# A nanobody on the Ala28–Ser43 face of an ArsR/SmtB-family transcription factor

This site asks a binder to satisfy two demands at once. The target offers two positively charged side chains, Arg32 and Arg62, which call for acidic partners. Between them runs a turn, Pro34 to Ala38, whose exposed backbone groups need hydrogen-bonding partners that reach in precisely. Small residues such as Ala28, Ala33 and Ala38 leave shallow ground between these features, so shape matters as well as charge.

The target is an ArsR/SmtB-family transcription factor from an unclassified *Roseibium*. Proteins of this family are typically winged-helix DNA-binding regulators.

Target sequence: MDRAFHALGDGTRREIISMLARSGAQSANQLRAPFNVAQPTISKHLKVLETAGLVRREVAGRVHLFHLETAPLQQAEDWIASHRSFWEGTLRRLDQFVGATDPEDGTS

The binder is a nanobody, a single antibody domain with three variable loops (CDR1 to CDR3). Its residues are numbered sequentially along the chain shown, not by an antibody scheme.

Starting nanobody: QVQLVESGGGLVRTGGSLRLSCAASGSPLSDALFKWYRQAPGLQREWIATILNKRYLKYASSVEGRFTGSRENEETVYLYLNNLEPEDTAVYYCEVSLEDTPYSYWGQGTQVTVSS

In silico complex, binder last:
């Protein structure tokens, strides 16, 4: 969980995940090409994603193919969804309470 | 191991054109990714172009429309610099990345100087 959230905290890493989600497995150079930074920077991001379990490397000869792993993403999504649902429920109850004339307002 | 040589730089007047080349040799290069950068005195290195293959060419907004990249073959890429301005004065570098390594190779750079 903590490694997944850390890995998702960077815009470049989120874009790499999006690329893999859209296109399936990609080679290292296919993942490096869209970014305007030097290759070692992208390789570092790929390592962070791999360590977090969000990306799996498949070695096929000289080509390294990167695959998206969705299980850690699901865990992060579940955590966010549970807290968002709770917060939205709280705001909705508060909105209903404020919208009615309440005794503390002194007008009722 | 990969060896890189950039060439084609020189002195040119505003509005002029140059063709830079990056020649790589040493390892199988069919899957190599080429990027062009430039660095003016006192400034940070700036990415300007990416060449993966004939269908994937990308440029920085600062040079789009004026600069064109092409891949001649597995070992050589070009960068055509058109409508040059004094602000384009810099050392131009080529970076090559291979599929099986986490690092890249760089040349020594080629100087482009644009006079007003």
């Amino acid at each position: 969980m903590d490694r997944a959230f850390h890995a998702l905290g960077d815009g470049t890493r989120r874009e790499i995940i999006s690329m893999l989600a859209r296109s399936g497995a990609q080679s290292a150079n296919q993942l490096r090409a869209p970014f305007n930074v030097a290759q070692p920077t992208i390789s570092k991001h790929l390592k962070v994603l791999e360590t977090a379990g969000l990306v799996r490397r498949e070695v096929a000869g000289r080509v390294h193919l990167f695959h998206l792993e969705t299980a850690p993403l699901q865990q992060a999504e579940d955590w966010i969804a549970s807290h968002r649902s709770f917060w939205e429920g709280t705001l909705r109850r508060l909105d209903q309470f404020v919208g009615a004339t309440d005794p503390e307002d002194g007008t009722s | 191991q990969v060896q890189l040589v950039e060439s084609g730089g020189g002195l040119v007047r505003t509005g002029g054109s140059l063709r830079l080349s990056c020649a790589a040799s040493g390892s199988p290069l069919s899957d190599a990714l080429f990027k062009w950068y430039r660095q003016a005195p006192g400034l940070q290195r700036e990415w300007i172009a990416t060449i993966l293959n004939k269908r994937y060419l990308k440029y920085a907004s600062s040079v789009e429309g004026r600069f064109t990249g092409s891949r001649e073959n597995e070992e050589t890429v070009y960068l055509y610099l058109n409508n040059l301005e004094p602000e384009d004065t810099a050392v131009y570098y080529c970076e090559v990345s291979l599929e099986d390594t986490p690092y890249s190779y760089w040349g020594q750079g080629t100087q482009v100087t644009v006079s007003s």

All structures here are computed, and so is every gain or loss in binding; nothing has been measured at the bench.

In the starting model, CDR3 supplies most of the contacts, while CDR1, CDR2 and two framework residues hold the turn. This design is the first current lead, and each variant is compared with the current lead of its moment.

## S97T and Y103N

Both mutations sit in CDR3. In the current lead, the backbone of binder Ser97 hydrogen-bonds to target Asn29 and its side chain rests on Gln39. Tyr103 also reaches Gln39 through its backbone.

With S97T and Y103N installed, the nanobody will, by prediction, prove a far inferior binder, so the lead stands. The model finds no trustworthy placement for the variant, and its new contacts can't be read. Threonine is bulkier than serine, which may crowd position 97, but the pair doesn't separate the two effects.

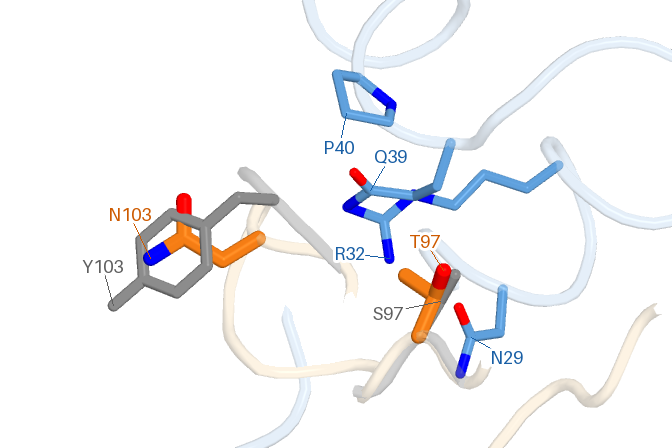
Close-up of S97T and Y103N, laid onto the earlier pose, with the old side chains gray, the new ones orange and target residues Asn29, Arg32, Gln39 and Pro40 blue. Throughout, dashed lines are the polar contacts of just the one model drawn; the discussion ignores those that don't recur across predictions.

## S97D and S104I

Position 97 changes again, this time to an acid. Its partner, Ser104, lies near the end of CDR3 and only grazes target Gln39 and Pro40.

With S97D and S104I, the nanobody may well bind the target much less avidly, according to the model, and the lead is unchanged. Again the variant has no dependable pose. Both replacements are larger than serine, so crowding is a plausible cause, though either mutation could be responsible.

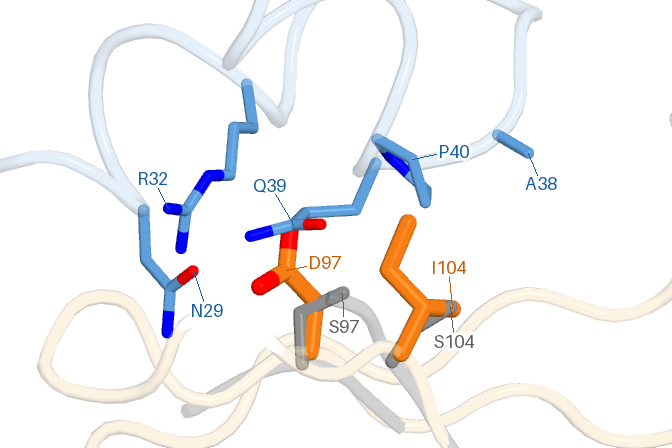
Close-up of S97D and S104I, laid onto the earlier pose, beside target residues Asn29, Arg32, Ala38, Gln39 and Pro40.

## D100L and Y103L

Asp100, in CDR3, forms a salt bridge with target Arg62 and packs against it. Tyr103 keeps its backbone bond to Gln39.

In our computational screen, D100L with Y103L is predicted to weaken binding, plainly though not drastically. The lead stays. Leu100 now lies against Arg62, Val63 and His64, and the neighboring Glu99 gains contact with Val63, while Leu103 hardly meets Gln39. The extra greasy contact probably doesn't repay the lost charge pairing with Arg62, although Y103L may contribute.

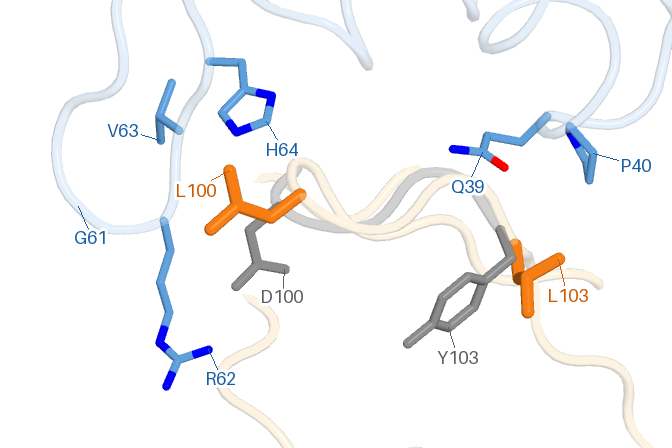
Close-up of D100L and Y103L beside target residues Gln39, Pro40, Gly61, Arg62, Val63 and His64.

## E99L and T101N

Glu99 is a busy CDR3 residue: its side chain hydrogen-bonds to target Ser27 and to the backbone of Ala28 and Asn29, and packs against Asn29. Thr101 uses its own backbone to bond with Arg32 and Gln39.

With E99L and T101N installed, the nanobody is expected to prove a far inferior binder, and the lead is kept. No reliable arrangement emerges from the model. Leucine's side chain can't hydrogen-bond, so it can't replace what Glu99 does; how much T101N adds is unknown.

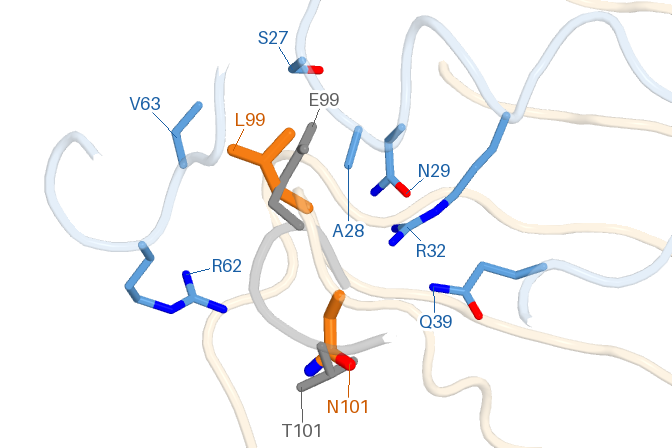
Close-up of E99L and T101N, laid onto the earlier pose, beside target residues Ser27, Ala28, Asn29, Arg32, Gln39, Arg62 and Val63.

## E95S and S104M

Glu95, at the start of CDR3, packs on target Ala38 and hydrogen-bonds through its side chain to the backbone of Gln39. Ser104 makes only slight contact with Gln39 and Pro40.

With E95S and S104M, the nanobody may well bind the target far less avidly, the prediction suggests. The lead carries on unaltered. The modelled complex is too uncertain to list contacts. Serine is shorter than glutamate and may not reach Gln39, but the bulkier Met104 is an equally open suspect.

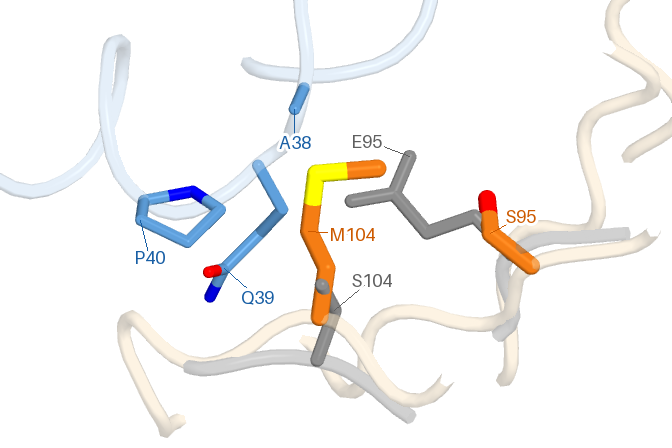
Close-up of E95S and S104M, laid onto the earlier pose, beside target residues Ala38, Gln39 and Pro40.

## D100G

This single mutation removes the whole side chain of Asp100, and with it the salt bridge and packing against target Arg62.

In our computational screen, D100G is predicted to weaken binding severely, and the lead remains in place. The variant isn't docked with any confidence. With no second mutation to share the blame, the loss of the negative charge facing Arg62 is the likeliest explanation.

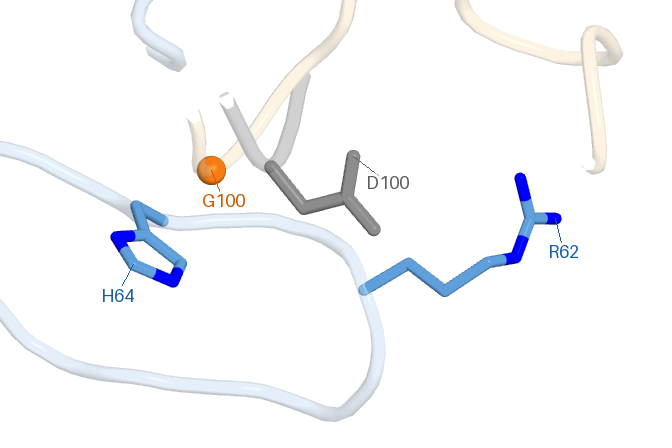
Close-up of D100G beside target residues Arg62 and His64.

## Y103Q

Here Tyr103 changes alone. Its recorded link to the target is a backbone hydrogen bond to Gln39, which doesn't depend directly on the aromatic ring.

With Y103Q installed, the nanobody will, on the model's evidence, prove a far inferior binder; the lead holds. The pose is unreliable, and the contacts don't explain why. Glutamine has a backbone too, so the lost bond isn't an obvious consequence of the swap.

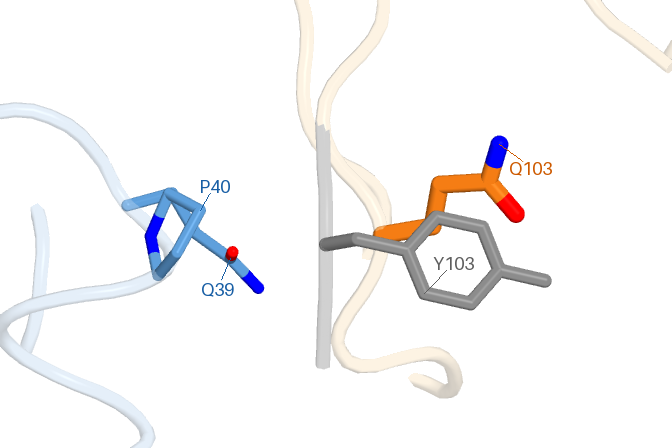
Close-up of Y103Q, laid onto the earlier pose, beside target residues Gln39 and Pro40.

## Y56P and P102S

Tyr56, in CDR2, packs on target Ala33 and Pro34. Pro102, in CDR3, hydrogen-bonds through its backbone to Gln39 and Ser43.

With Y56P and P102S, the nanobody may well bind the target less avidly, a plain predicted loss, so the lead stays. Pro56 holds no steady contact, and Ser102 keeps only the bond to Ser43. Ser104 now packs on Gln39, but Tyr37 loses its bonds to the backbone of Val37 and Ala38, and Glu95 no longer packs on Ala38. Proline lacks tyrosine's broad ring, which may account for part of this; the two mutations aren't separated.

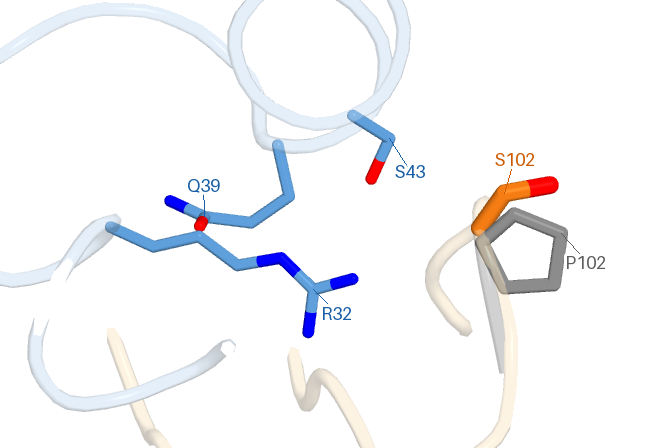
Close-up of P102S beside target residues Arg32, Gln39 and Ser43.

## S97G

Position 97 now loses its side chain altogether. Serine there bonds to target Asn29 through its backbone and packs on Gln39.

In our computational screen, S97G is predicted to strengthen binding, and it becomes part of the current lead. Gly97 keeps the backbone bond to Asn29. Ser104 gains a side-chain hydrogen bond to the backbone of Gln39 and packs on Pro40, while Pro102 gives up its bond to Gln39. The smaller residue probably eases crowding near Gln39.

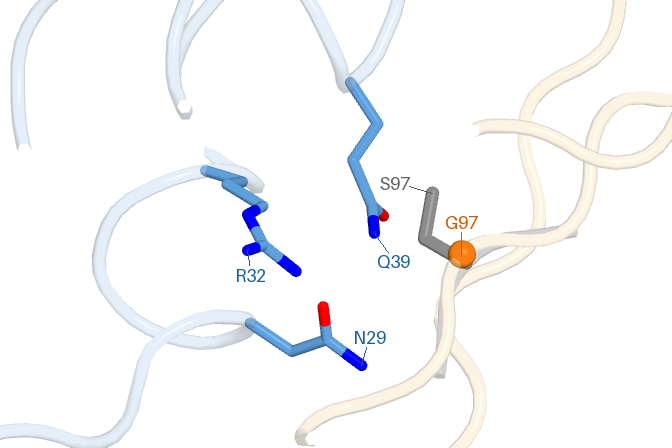
Close-up of S97G beside target residues Asn29, Arg32 and Gln39.

## E95T and D100H

Both mutations replace acids in CDR3. Glu95 still serves Ala38 and the backbone of Gln39; Asp100, in the new lead, packs on target His64.

With E95T and D100H installed, the nanobody is forecast to prove a far inferior binder. The lead, with S97G, is retained. The model can't place this variant securely. Removing two negative charges from a site containing two arginines is a likely handicap, but the contributions can't be divided.

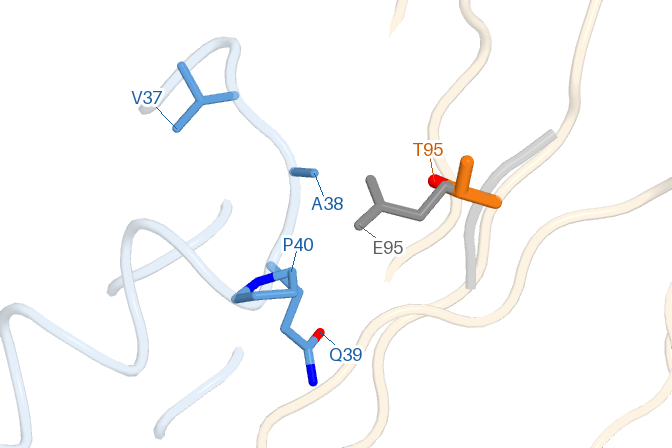
Close-up of E95T, laid onto the earlier pose, beside target residues Val37, Ala38, Gln39 and Pro40.

## A32M and L98I

Ala32, in CDR1, scarcely meets target Asn29. Leu98, in CDR3, hydrogen-bonds through its backbone to Arg32 and Gln39.

With A32M and L98I, the nanobody may well bind the target much less avidly, as modelled, and the lead is not replaced. Met32 touches Asn29 no better than alanine did, and Ile98 keeps only the Gln39 bond. Thr101 loses its bond to Arg32. Lys35 shifts from the backbone of Val37 to that of Ala33 and comes close to Arg32; that meeting of like charges probably hurts. Tyr37 also loses its bond to Ala38.

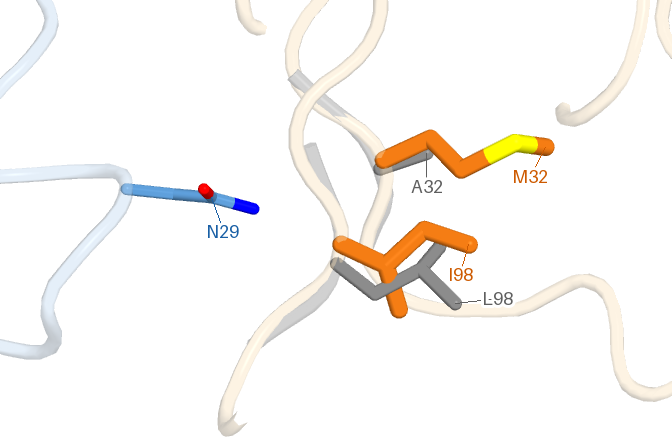
Close-up of A32M and L98I beside target residue Asn29.

## L52I

Leu52, in CDR2, lightly brushes target Asn29, Gln30 and Ala33. Isoleucine is equally greasy but branches closer to the backbone.

In our computational screen, L52I is predicted to weaken binding greatly, leaving the lead as it was. Ile52 does pack on Ala33, yet Thr101 loses its backbone bond to Arg32 and Ser104 its contact with Pro40. The altered side-chain shape may disturb the fit, though these contacts alone hardly explain so large a loss.

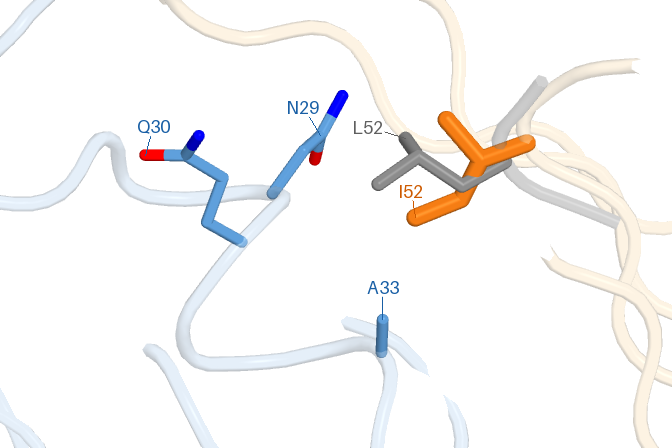
Close-up of L52I beside target residues Asn29, Gln30 and Ala33.

## E99D and Y103E

Glu99 hydrogen-bonds through its side chain to Ser27 and to the backbone of Ala28 and Asn29. E99D keeps the acid but shortens it, while Y103E swaps an aromatic ring for a negative charge.

With E99D and Y103E installed, the nanobody should, by prediction, prove a superior binder, and both mutations join S97G in the current lead. Asp99 keeps the earlier hydrogen bonds, adds one to the backbone of His64, and packs on Ala28 and Val63. Glu103 merely skims Pro40, and Ser104 loses its bond to Gln39. The shorter acid probably fits this pocket better, but the credit can't be assigned to E99D alone.

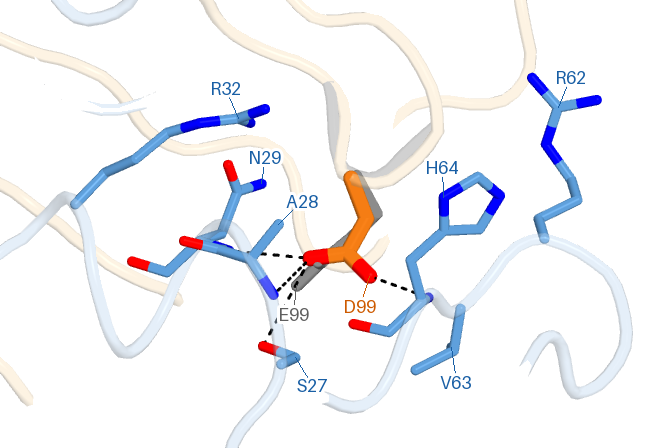
Close-up of E99D beside target residues Ser27, Ala28, Asn29, Arg32, Arg62, Val63 and His64.

## K35D

Lys35, in CDR1, reaches the turn: its side chain hydrogen-bonds to the backbone of target Arg32, Phe35 and Val37, and packs on Gln39.

With K35D, the nanobody may well bind the target far less avidly, the model indicates, so the lead is untouched. No pose can be relied on. Aspartate is shorter and oppositely charged, and probably can't take over lysine's bonds.

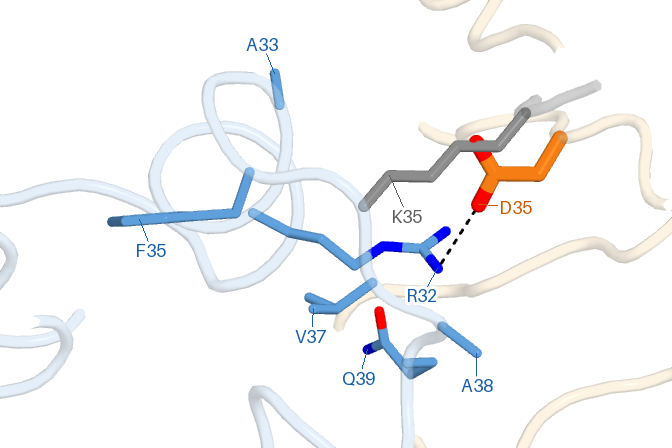
Close-up of K35D, laid onto the earlier pose, beside target residues Arg32, Ala33, Phe35, Val37, Ala38 and Gln39.

## G97S and D99E

These mutations restore the starting residues at two CDR3 positions, while Glu103 stays. Gly97 bonds to Asn29 through its backbone; Asp99 bonds to Ser27 and the backbone of Ala28, Asn29 and His64.

In our computational screen, G97S with D99E is predicted to weaken binding markedly, and the lead keeps Gly97 and Asp99. Ser97 preserves the Asn29 bond, but Glu99 loses the one to His64 and packs on Asn29 instead of Ala28 and Val63. Asp100 also leaves His64. The longer acid probably fits less well, with the added bulk at 97 a possible second cause.

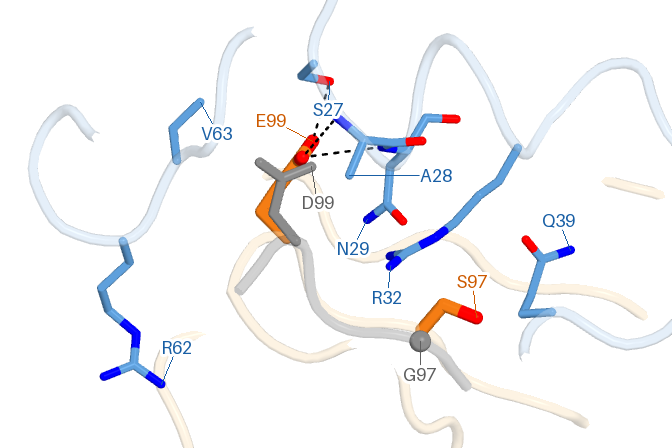
Close-up of G97S and D99E beside target residues Ser27, Ala28, Asn29, Arg32, Gln39, Arg62 and Val63.

## S104T

Ser104, in CDR3, packs on target Pro40. Threonine adds one methyl group.

With S104T installed, the nanobody is predicted to prove a far inferior binder, and the lead is final as it stands. Thr104 packs on both Gln39 and Pro40, so the visible contacts don't explain the drop.

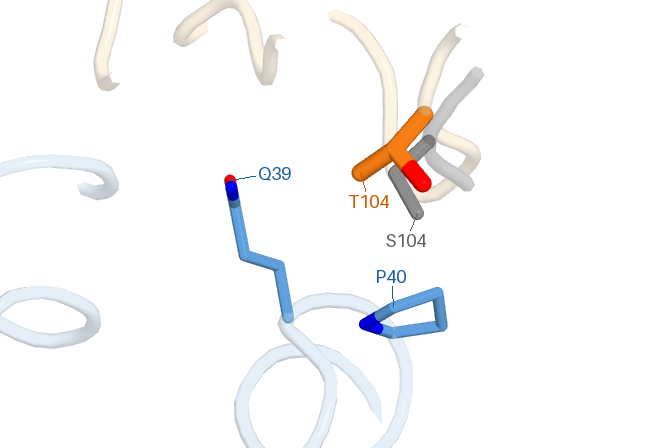
Close-up of S104T beside target residues Gln39 and Pro40.

## The overall best design

The best design carries S97G, E99D and Y103E, and its predicted binding is far stronger than that of the starting nanobody.

Final nanobody: QVQLVESGGGLVRTGGSLRLSCAASGSPLSDALFKWYRQAPGLQREWIATILNKRYLKYASSVEGRFTGSRENEETVYLYLNNLEPEDTAVYYCEVGLDDTPESYWGQGTQVTVSS

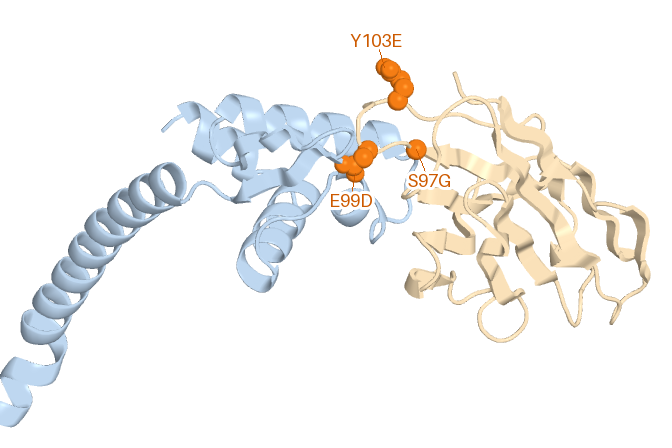
The whole final complex, with the target pale blue, the binder pale orange and the side chains that differ from the start shown as orange spheres.

## What this target wants from a binder

The predictions favor acids in CDR3, each matched to its place. Position 100 wants aspartate, facing Arg62 and His64: glycine alone fares far worse, and leucine and histidine fail in pairs. Position 99 wants a short acid that reaches Ser27 and the backbone of Ala28, Asn29 and His64; aspartate looks better than glutamate, though only in paired changes. Glutamate at 95 appears valuable beside Ala38 and Gln39, since both shorter, uncharged replacements accompany large losses.

Position 97 favors glycine, the one gain isolated by a single mutation. In CDR1, Lys35 should stay to serve the backbone of the turn. Leu52 and Ser104 tolerate little: even the close substitutes isoleucine and threonine are predicted to be costly.

Position 103 remains unsettled. Glutamine alone does badly, yet glutamate appears in the best design, always alongside Asp99 when binding improves. What to avoid is clearer: bulk at 97, lost charge at 100, and the assumption that more packing means better predicted binding.